The target was a DUF5615 family PIN-like protein from Longimicrobium sp., and the sequence used may be one domain of it: MRVLLDEQIDQRLRKRFGDEFEVRAVLEVGWAGLKNGALLRAAEREYDVFVTMDRGIPHQQNIPNFQLGIVVVRAKSNRFVDLSLLVPQIEAALRVSKPGTVVYASADGPA
The binder was a nanobody of 120 residues, which started as: QVQLQESGGGLVQPGGSLRLSCTASESLSNFKRMGWYRQISGKERELVARIFIALDYKDYSDSVKGRFTITRDNTKNTVYLQMNSLKRGDTAVYYCNALLRLPGSTEDIWGQGTQVTVSS

Structure prediction before any mutation:
């Protein structure tokens, strides 16, 4: 499974996921600064799931029209330590993700 | 250059079954999705079934749900379409279709097509 982390997510998080996940960051692939619609269109061609902390994406974009799963992380902060604690919940959300759907990852598990 | 090799088409009676095969020249893990489209004579190509490889998510057209099943064998780089309870309206050329997940790949890959004819 190929996973793209949004630019607000600390890139060091890439190395915290299990081997079943091939994780890349928006910044390292040169897509920083793309607007959300253009970013999702670029990502759907190459990635299976997009992981973001932007809770607005499900309301701003017609997610069912993308061939991409969306995971929205609900954390207290974007600090690496806070996000690292949620890696198990993010992994659980990745495993149930489907194209054109949104799954939320938080301390309470995927929704 | 990625190639798709289809097989399994033919002539069958109404109510019969066929299994189509599509073998890719590369590992199935290199694909975003694979599936089957068909072209009924005088109509545009339409989706029949597809599988999103990494998410293992299967998507069927309403006209074939419950009758057709898409499956895969990663060890043979092959996707199958099991077609049961075939109807005369299923007569078409069936095309294997795939999308690579490589950077810069923007177009679907198509097989040459295989004829399925449902007739008594």
């Amino acid at each position: 499974m190929r996973v793209l982390l949004d630019e607000q997510i600390d890139q060091r998080l890439r190395k915290r996921f299990g081997d079943e996940f091939e994780v890349r960051a928006v910044l390292e692939v040169g897509w920083a600064g793309l607007k959300n619609g253009a970013l999702l269109r670029a990502a759907e061609r190459e990635y299976d799931v997009f992981v973001t902390m932007d809770r607005g994406i499900p309301h701003q974009q017609n997610i069912p029209n993308f061939q991409l799963g969306i995971v929205v992380v609900r954390a207290k902060s974007n600090r690496f330590v806070d996000l690292s604690l949620l890696v198990p919940q993010i992994e659980a959300a990745l495993r149930v993700s489907k194209p054109g759907t949104v799954v939320y990852a938080s301390a309470d598990g995927p929704a | 250059q990625v190639q798709l090799q289809e097989s399994g088409g033919g002539l069958v009676q109404p109510g019969g079954s066929l299994r189509l095969s599509c073998t890719a020249s590369e590992s199935l893990s290199n694909f975003k999705r694979m599936g089957w489209y068909r072209q009924i004579s005088g109509k545009e190509r339409e989706l029949v079934a597809r599988i999103f490889i990494a998410l293992d998510y299967k998507d069927y057209s309403d006209s074939v749900k419950g009758r057709f099943t898409i499956t895969r064998d990663n060890t043979k780089n092959t996707v199958y379409l099991q077609m049961n309870s075939l109807k005369r309206g299923d007569t078409a050329v069936y095309y294997c279709n795939a999308l690579l997940r490589l950077p810069g790949s923007t177009e679907d890959i198509w097989g040459q097509g295989t004829q399925v004819t449902v007739s008594s």

Residues were numbered sequentially along each chain shown, not by an antibody scheme. All structures and binding outcomes described here were computed by a prediction model; none was measured.

The site on the target combined helix residues (Glu28, Val29, Glu44, Arg45 and Glu46), strand residues (Met1, Arg2, Arg24 and Val49) and loop residues (Tyr47, Asp48, Gln67, Ser97, Lys98 and Pro99). It was rich in charge, with a small greasier patch around Met1 and Pro99. In the starting binder, Lys32 and Arg33 of CDR1 hydrogen-bonded to the target, Lys32 to the backbone of Glu44, Tyr47 and Gln67, and Arg33 to Gln67. Phe52, Ala54, Leu55 and Tyr57 of CDR2 packed against the loops and Met1. In CDR3, Leu99 lay on the target's Arg45, and Arg101 formed a salt bridge with its Asp48. Each design below was compared with the parent, the best design up to that point.

The first design carried L55Y, in CDR2. It was predicted to grip the target less firmly than the parent, which was kept. Leu55 had packed on the target's Met1, Asp48, Lys98 and Pro99, whereas Tyr55 could not be placed reliably. Tyrosine is bulkier and more polar than leucine, and may have suited this patch less well.

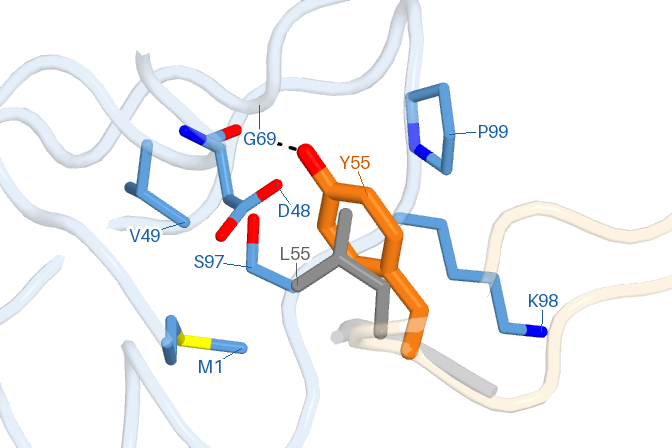
Close-up of L55Y, with the old side chain in gray, the new one in orange and the target's residues, including Met1, Asp48, Lys98 and Pro99, in blue. The close-ups each come from a single predicted structure, whose polar contacts are dashed; the text follows the consensus of the predictions, so the two can differ.

The next design combined three CDR2 substitutions, F52D/L55P/Y57F. Applied to the parent, they were predicted to be strongly detrimental to binding, and none was carried forward. Phe52 had packed on the target's Gln67 and Pro99, Leu55 on the patch described above, and Tyr57 on Lys98 and Pro99; no dependable placement was obtained for the replacements. Exchanging an aromatic ring for a charged aspartate at position 52 probably removed useful packing, but the three effects could not be separated.

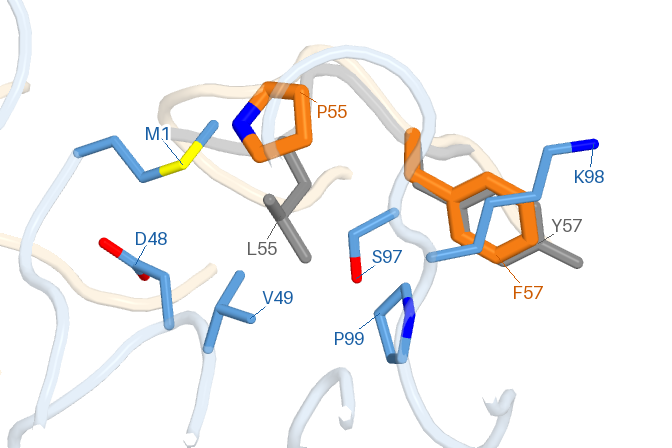
Close-up of L55P and Y57F, laid onto the earlier design's pose, with the target's Met1, Asp48, Lys98 and Pro99 among the residues drawn.

R33S/Y57N/P103L touched all three CDRs. As a variant of the parent, this design was predicted to be a weaker binder, and the parent stayed in place. Arg33 had hydrogen-bonded to the target's Gln67, Tyr57 had packed on Lys98 and Pro99, and Pro103 had packed on Glu46. The new residues had no trustworthy positions. Loss of the aromatic ring at position 57 may have contributed, though no single substitution could be blamed.

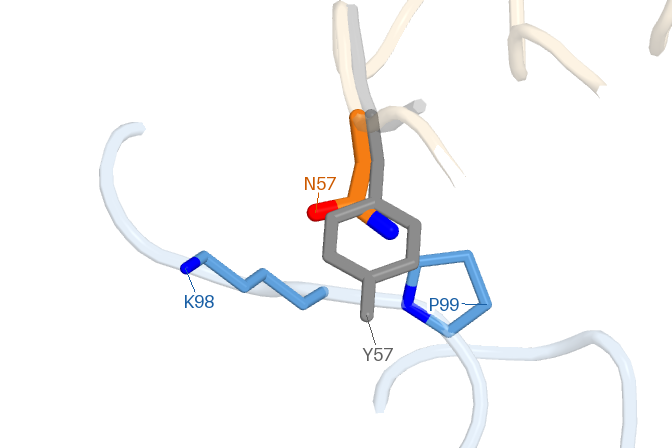
Close-up of Y57N beside the target's Lys98 and Pro99.

S105G changed one residue in CDR3. Under this substitution, predicted binding to the target was better, and the design became the parent. The backbone hydrogen bond from Ser105 to the target's Arg45 was gone, and Gly105 made only slight contact with Glu46. Nearby, however, Thr106 gained a hydrogen bond to Arg45 and packing on Glu46, while the binder's Asp108 formed a salt bridge with Arg45. Packing by Lys32 on Gln67 and by Pro103 on Glu46 was lost. The new pairing of opposite charges at Arg45 plausibly outweighed those losses.

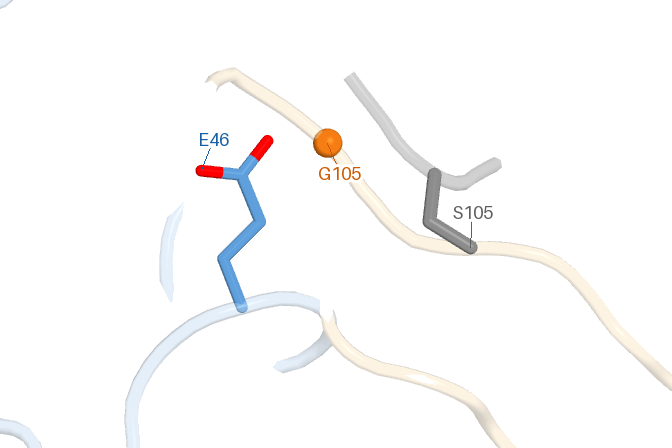
Close-up of S105G, with the old binder laid onto the new pose, near the target's Glu46.

P103E was made two positions earlier in the same loop. As far as binding the target went, it was predicted to be beneficial, and Glu103 was carried forward. Neither Pro103 in the parent nor Glu103 in the variant held a lasting contact with the target, so the contacts left this gain unexplained.

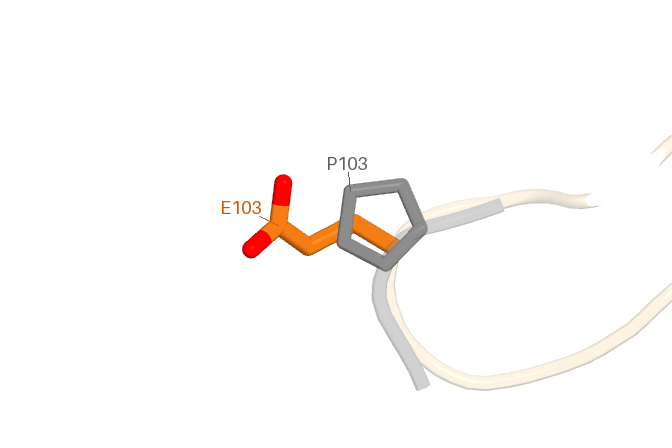
Close-up of P103E, where no target residue is close enough to be drawn.

Y57H returned to CDR2. The resulting binder was predicted to grip the target about as firmly as the parent, which was retained with Tyr57. Both side chains packed on the target's Lys98 and Pro99, and the binder's Arg50 gained packing on Gln67. Histidine is smaller than tyrosine but also aromatic, which probably explains why it could stand in.

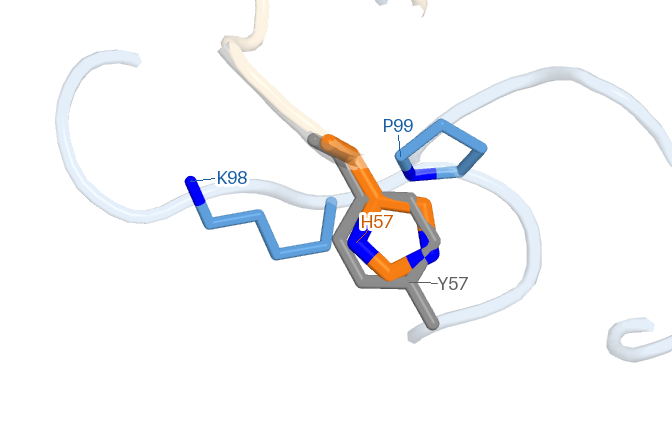
Close-up of Y57H beside the target's Lys98 and Pro99.

M34V/Y57H/G104Y joined one substitution from each CDR. Applied to the parent, the set was predicted to be beneficial for binding the target, and all three were carried forward. Position 34 had no steady target contact before or after, and His57 kept the packing on Lys98 and Pro99. Gly104 had made only marginal contact with Glu46, whereas Tyr104 packed on the target's Arg24. Leu55 and Leu102 gained backbone hydrogen bonds to Lys98 and Arg2, respectively, and Arg101 gained packing on Glu46; Thr106 lost its packing on Arg45. Y57H alone had been neutral, so the gain probably involved M34V, G104Y or the combination, with the larger surface of Tyr104 a possible contributor.

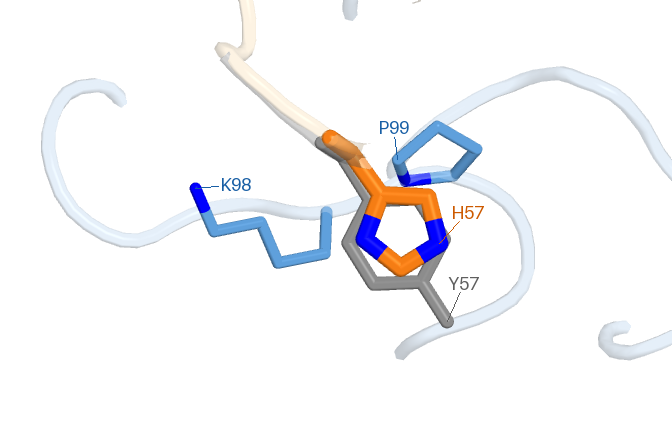
Close-up of Y57H, from the design that also carried M34V and G104Y, beside the target's Lys98 and Pro99.

K32S altered CDR1. As a variant of the parent, it was predicted to be a far weaker binder, and Lys32 was kept. The lysine side chain had hydrogen-bonded to the backbone of the target's Glu44, Tyr47 and Gln67 and had packed on Arg45. Ser32 had no reliable placement. Serine is much shorter, and probably could not replace that network.

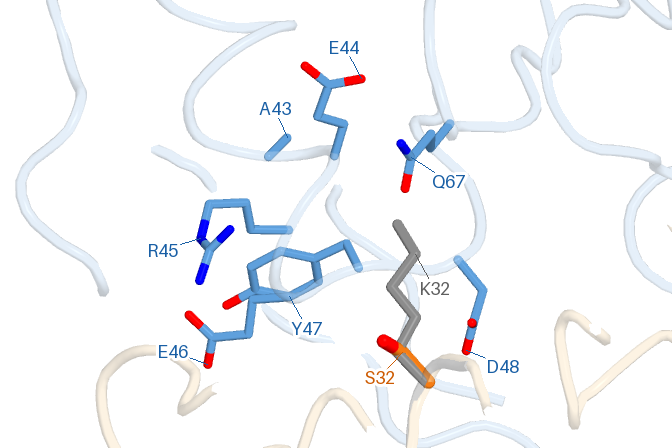
Close-up of K32S, laid onto the earlier design's pose, with the target's Glu44, Arg45, Tyr47 and Gln67 among the residues drawn.

L99E lay at the start of CDR3. Under this substitution, predicted binding to the target was far worse, and the parent was unchanged. Leu99 had packed on the target's Arg45; Glu99 could not be positioned with any certainty. Glutamate could in principle have attracted the arginine, but its charge may have been poorly suited to a place filled by a greasy side chain.

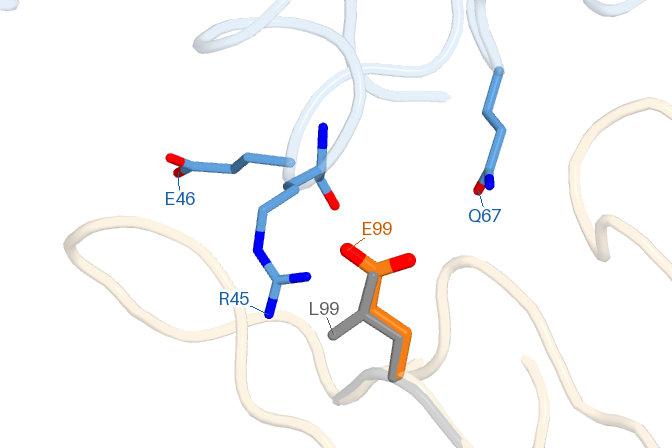
Close-up of L99E, laid onto the earlier design's pose, near the target's Arg45, Glu46 and Gln67.

S29F/K58T/T106A placed one substitution in each CDR. As far as binding the target went, the set was predicted to be neutral, and the parent was retained. Positions 29 and 58 had no steady target contact before or after. Thr106 had packed on the target's Glu46, while Ala106 packed on Arg45 and made a backbone hydrogen bond to it. Tyr104 no longer packed on Arg24, and Arg33 no longer sat close to the like-charged Arg45. These gains and losses may simply have balanced.

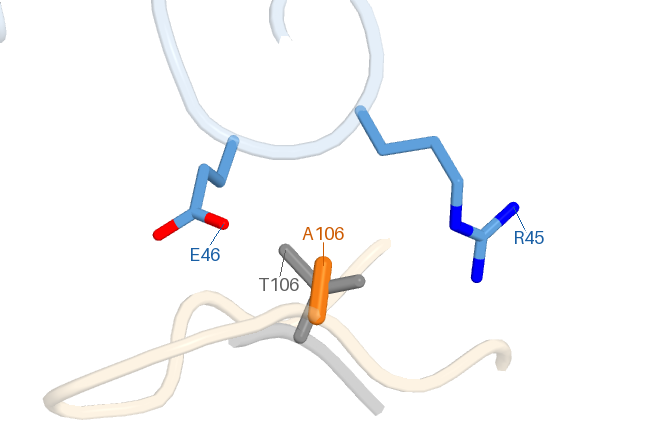
Close-up of T106A, from the design that also carried S29F and K58T, near the target's Arg45 and Glu46.

L102I exchanged one greasy CDR3 residue for another of the same size. The variant was predicted to grip the target less firmly than the parent, so Leu102 stayed. The backbone hydrogen bond to the target's Arg2 persisted, and the recorded loss was packing by the binder's Arg101 on Glu46. That offered at most a partial explanation; the different branching of isoleucine may have disturbed the loop.

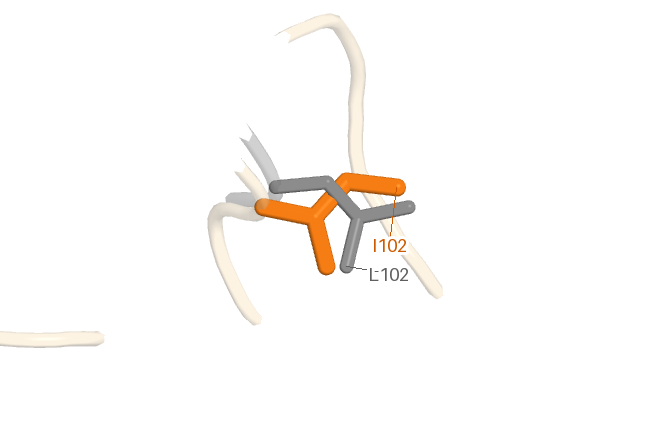
Close-up of L102I, where no target residue is close enough to be drawn.

T106N put a larger, more polar side chain at position 106. Applied to the parent, it was predicted to be strongly detrimental to binding the target, and Thr106 was kept. Asn106 packed on Arg45 as well as Glu46 and gained a hydrogen bond to Arg45. Elsewhere, Ala54 lost its packing on Met1 and Tyr104 its packing on Arg24. The local gains ran against the outcome, and the contacts did not account for so large a drop.

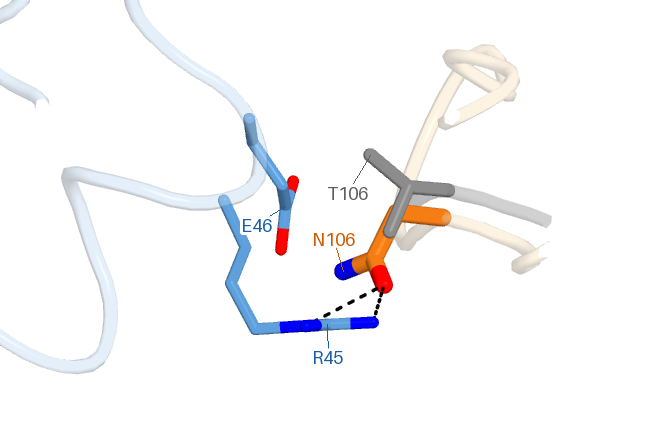
Close-up of T106N near the target's Arg45 and Glu46.

T106A was then examined alone. As a variant of the parent, it was predicted to be an equally effective binder, and Thr106 again stayed. Packing on the target's Glu46 gave way to packing on Arg45 and a backbone hydrogen bond to it, while Tyr104 lost its contact with Arg24. The new contacts with Arg45 may have offset what was lost.

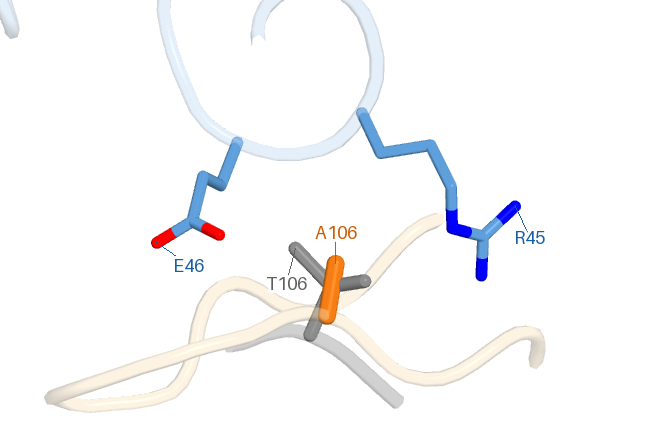
Close-up of T106A, made as a single substitution, near the target's Arg45 and Glu46.

R33T shortened a charged CDR1 side chain. Under this substitution, predicted binding to the target was essentially unaffected, and the parent kept Arg33. The arginine had hydrogen-bonded to the target's Gln67 while lying close to the like-charged Arg45; Thr33 made no steady contact. The binder's Arg50 gained a hydrogen bond to Gln67, and Thr106 gained one to the backbone of Arg45. Packing by Leu55 on Ser97, Leu99 on Arg45 and Arg101 on Glu46 was lost. Arg50 probably compensated in part for the missing Arg33.

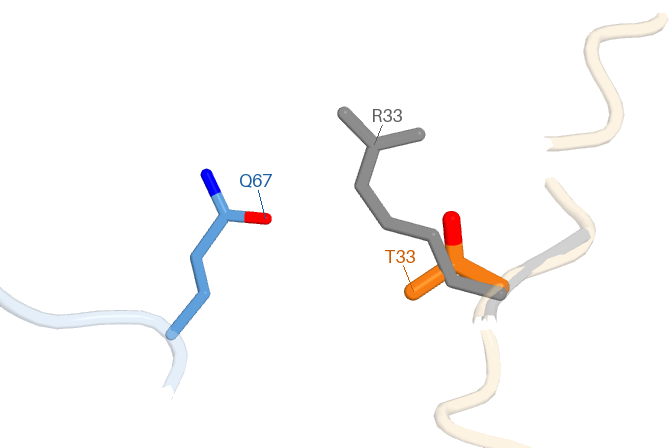
Close-up of R33T beside the target's Gln67.

D56N removed a negative charge from CDR2. As far as binding the target went, it was predicted to be neutral, and Asp56 remained. The aspartate had made only fleeting contact with the target's Lys98, and Asn56 made none that lasted. Leu55 lost its backbone hydrogen bond to Lys98, and His57 its packing there. The charge at position 56 therefore seemed to contribute little.

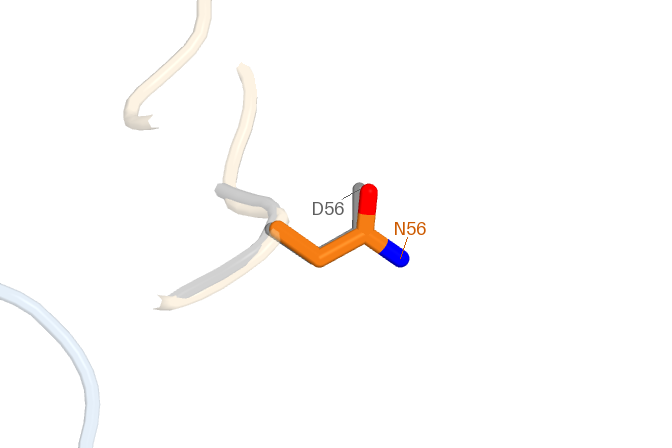
Close-up of D56N, where no target residue is close enough to be drawn.

S29F tested the CDR1 substitution by itself. The variant was predicted to grip the target about as firmly as the parent, which was left unchanged. Neither Ser29 nor Phe29 had a steady target contact, consistent with a position outside the working interface.

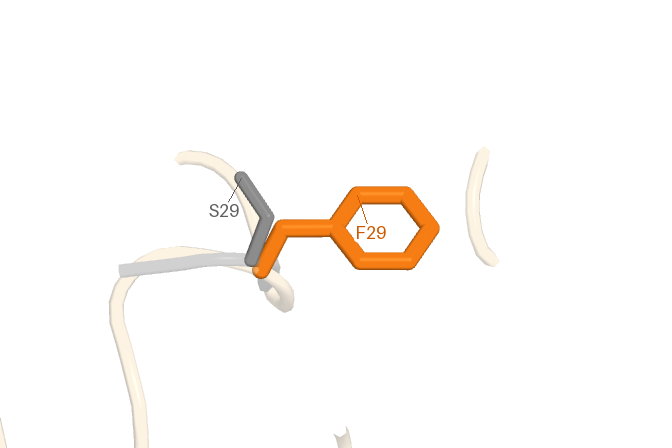
Close-up of S29F, where no target residue is close enough to be drawn.

G105V placed a branched side chain at the CDR3 glycine. Applied to the parent, it was predicted to be strongly detrimental to binding the target, and Gly105 was kept. The glycine had made a backbone hydrogen bond to the target's Glu46; Val105 had no dependable position. The added bulk probably did not fit there.

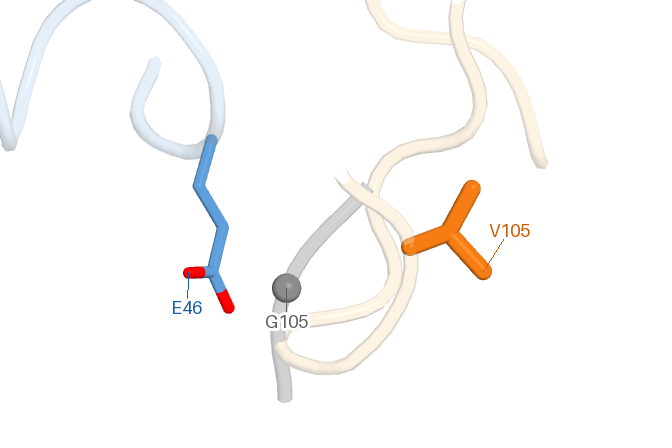
Close-up of G105V, laid onto the earlier design's pose, near the target's Glu46.

K32I/D56G/L99F changed all three CDRs. As a variant of the parent, this design was predicted to be a far weaker binder, and none of its substitutions was adopted. Lys32 had supplied the hydrogen bonds to Glu44, Tyr47 and Gln67, Leu99 had packed on Arg45, and Asp56 had barely reached Lys98; the replacements could not be placed reliably. Isoleucine's side chain cannot form hydrogen bonds, a likely contributor, although the three effects were not separated.

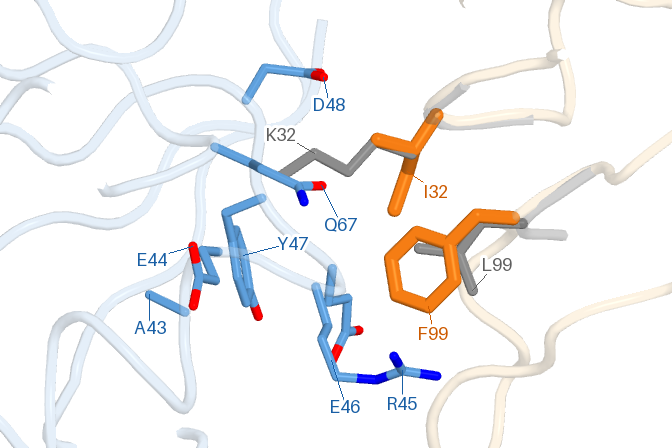
Close-up of K32I and L99F, laid onto the earlier design's pose, with the target's Glu44, Arg45, Tyr47 and Gln67 among the residues drawn.

The best design therefore carried M34V, Y57H, P103E, G104Y and S105G, and was predicted to bind far better than the starting nanobody. Its sequence was: QVQLQESGGGLVQPGGSLRLSCTASESLSNFKRVGWYRQISGKERELVARIFIALDHKDYSDSVKGRFTITRDNTKNTVYLQMNSLKRGDTAVYYCNALLRLEYGTEDIWGQGTQVTVSS

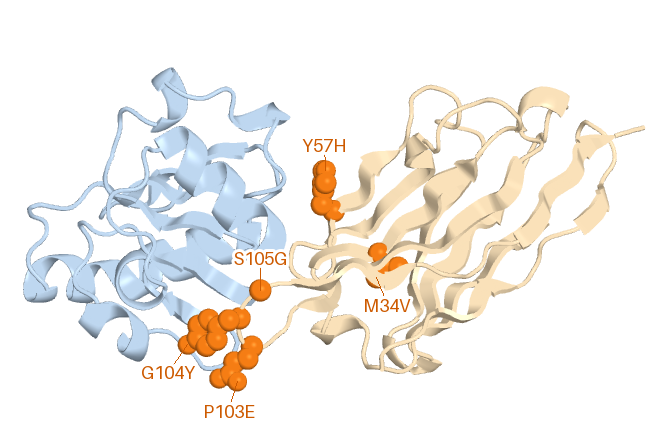
The whole complex of the best design, with the target in pale blue, the binder in pale orange and the side chains that differ from the start as orange spheres.

For this target, the predictions favored a long, hydrogen-bonding lysine at position 32, where serine alone was very costly and isoleucine appeared only in a failing combination. They favored leucine at position 99 over glutamate; phenylalanine there was never tested alone. In CDR2, leucine at position 55 was preferred to tyrosine, and an aromatic ring at position 57 served well as either tyrosine or histidine. Phe52 packed on Gln67 and Pro99, but was changed only alongside other residues, so its own weight remained uncertain.

In CDR3, glycine at position 105 was favored over serine and strongly over valine, which argues against bulk there. Glutamate was favored over proline at position 103, for reasons the contacts did not show, and leucine over isoleucine at position 102. Position 106 accepted threonine or alanine but not asparagine. Tyr104 arrived within a beneficial set, yet its contact with Arg24 was lost in T106A at no predicted cost, so its share remained open. The salt bridges from Arg101 to Asp48 and from Asp108 to Arg45 matched the target's charges, though neither binder residue was itself varied. Positions 29, 33 and 56 tolerated the single substitutions tried, and seem the safer places for further change.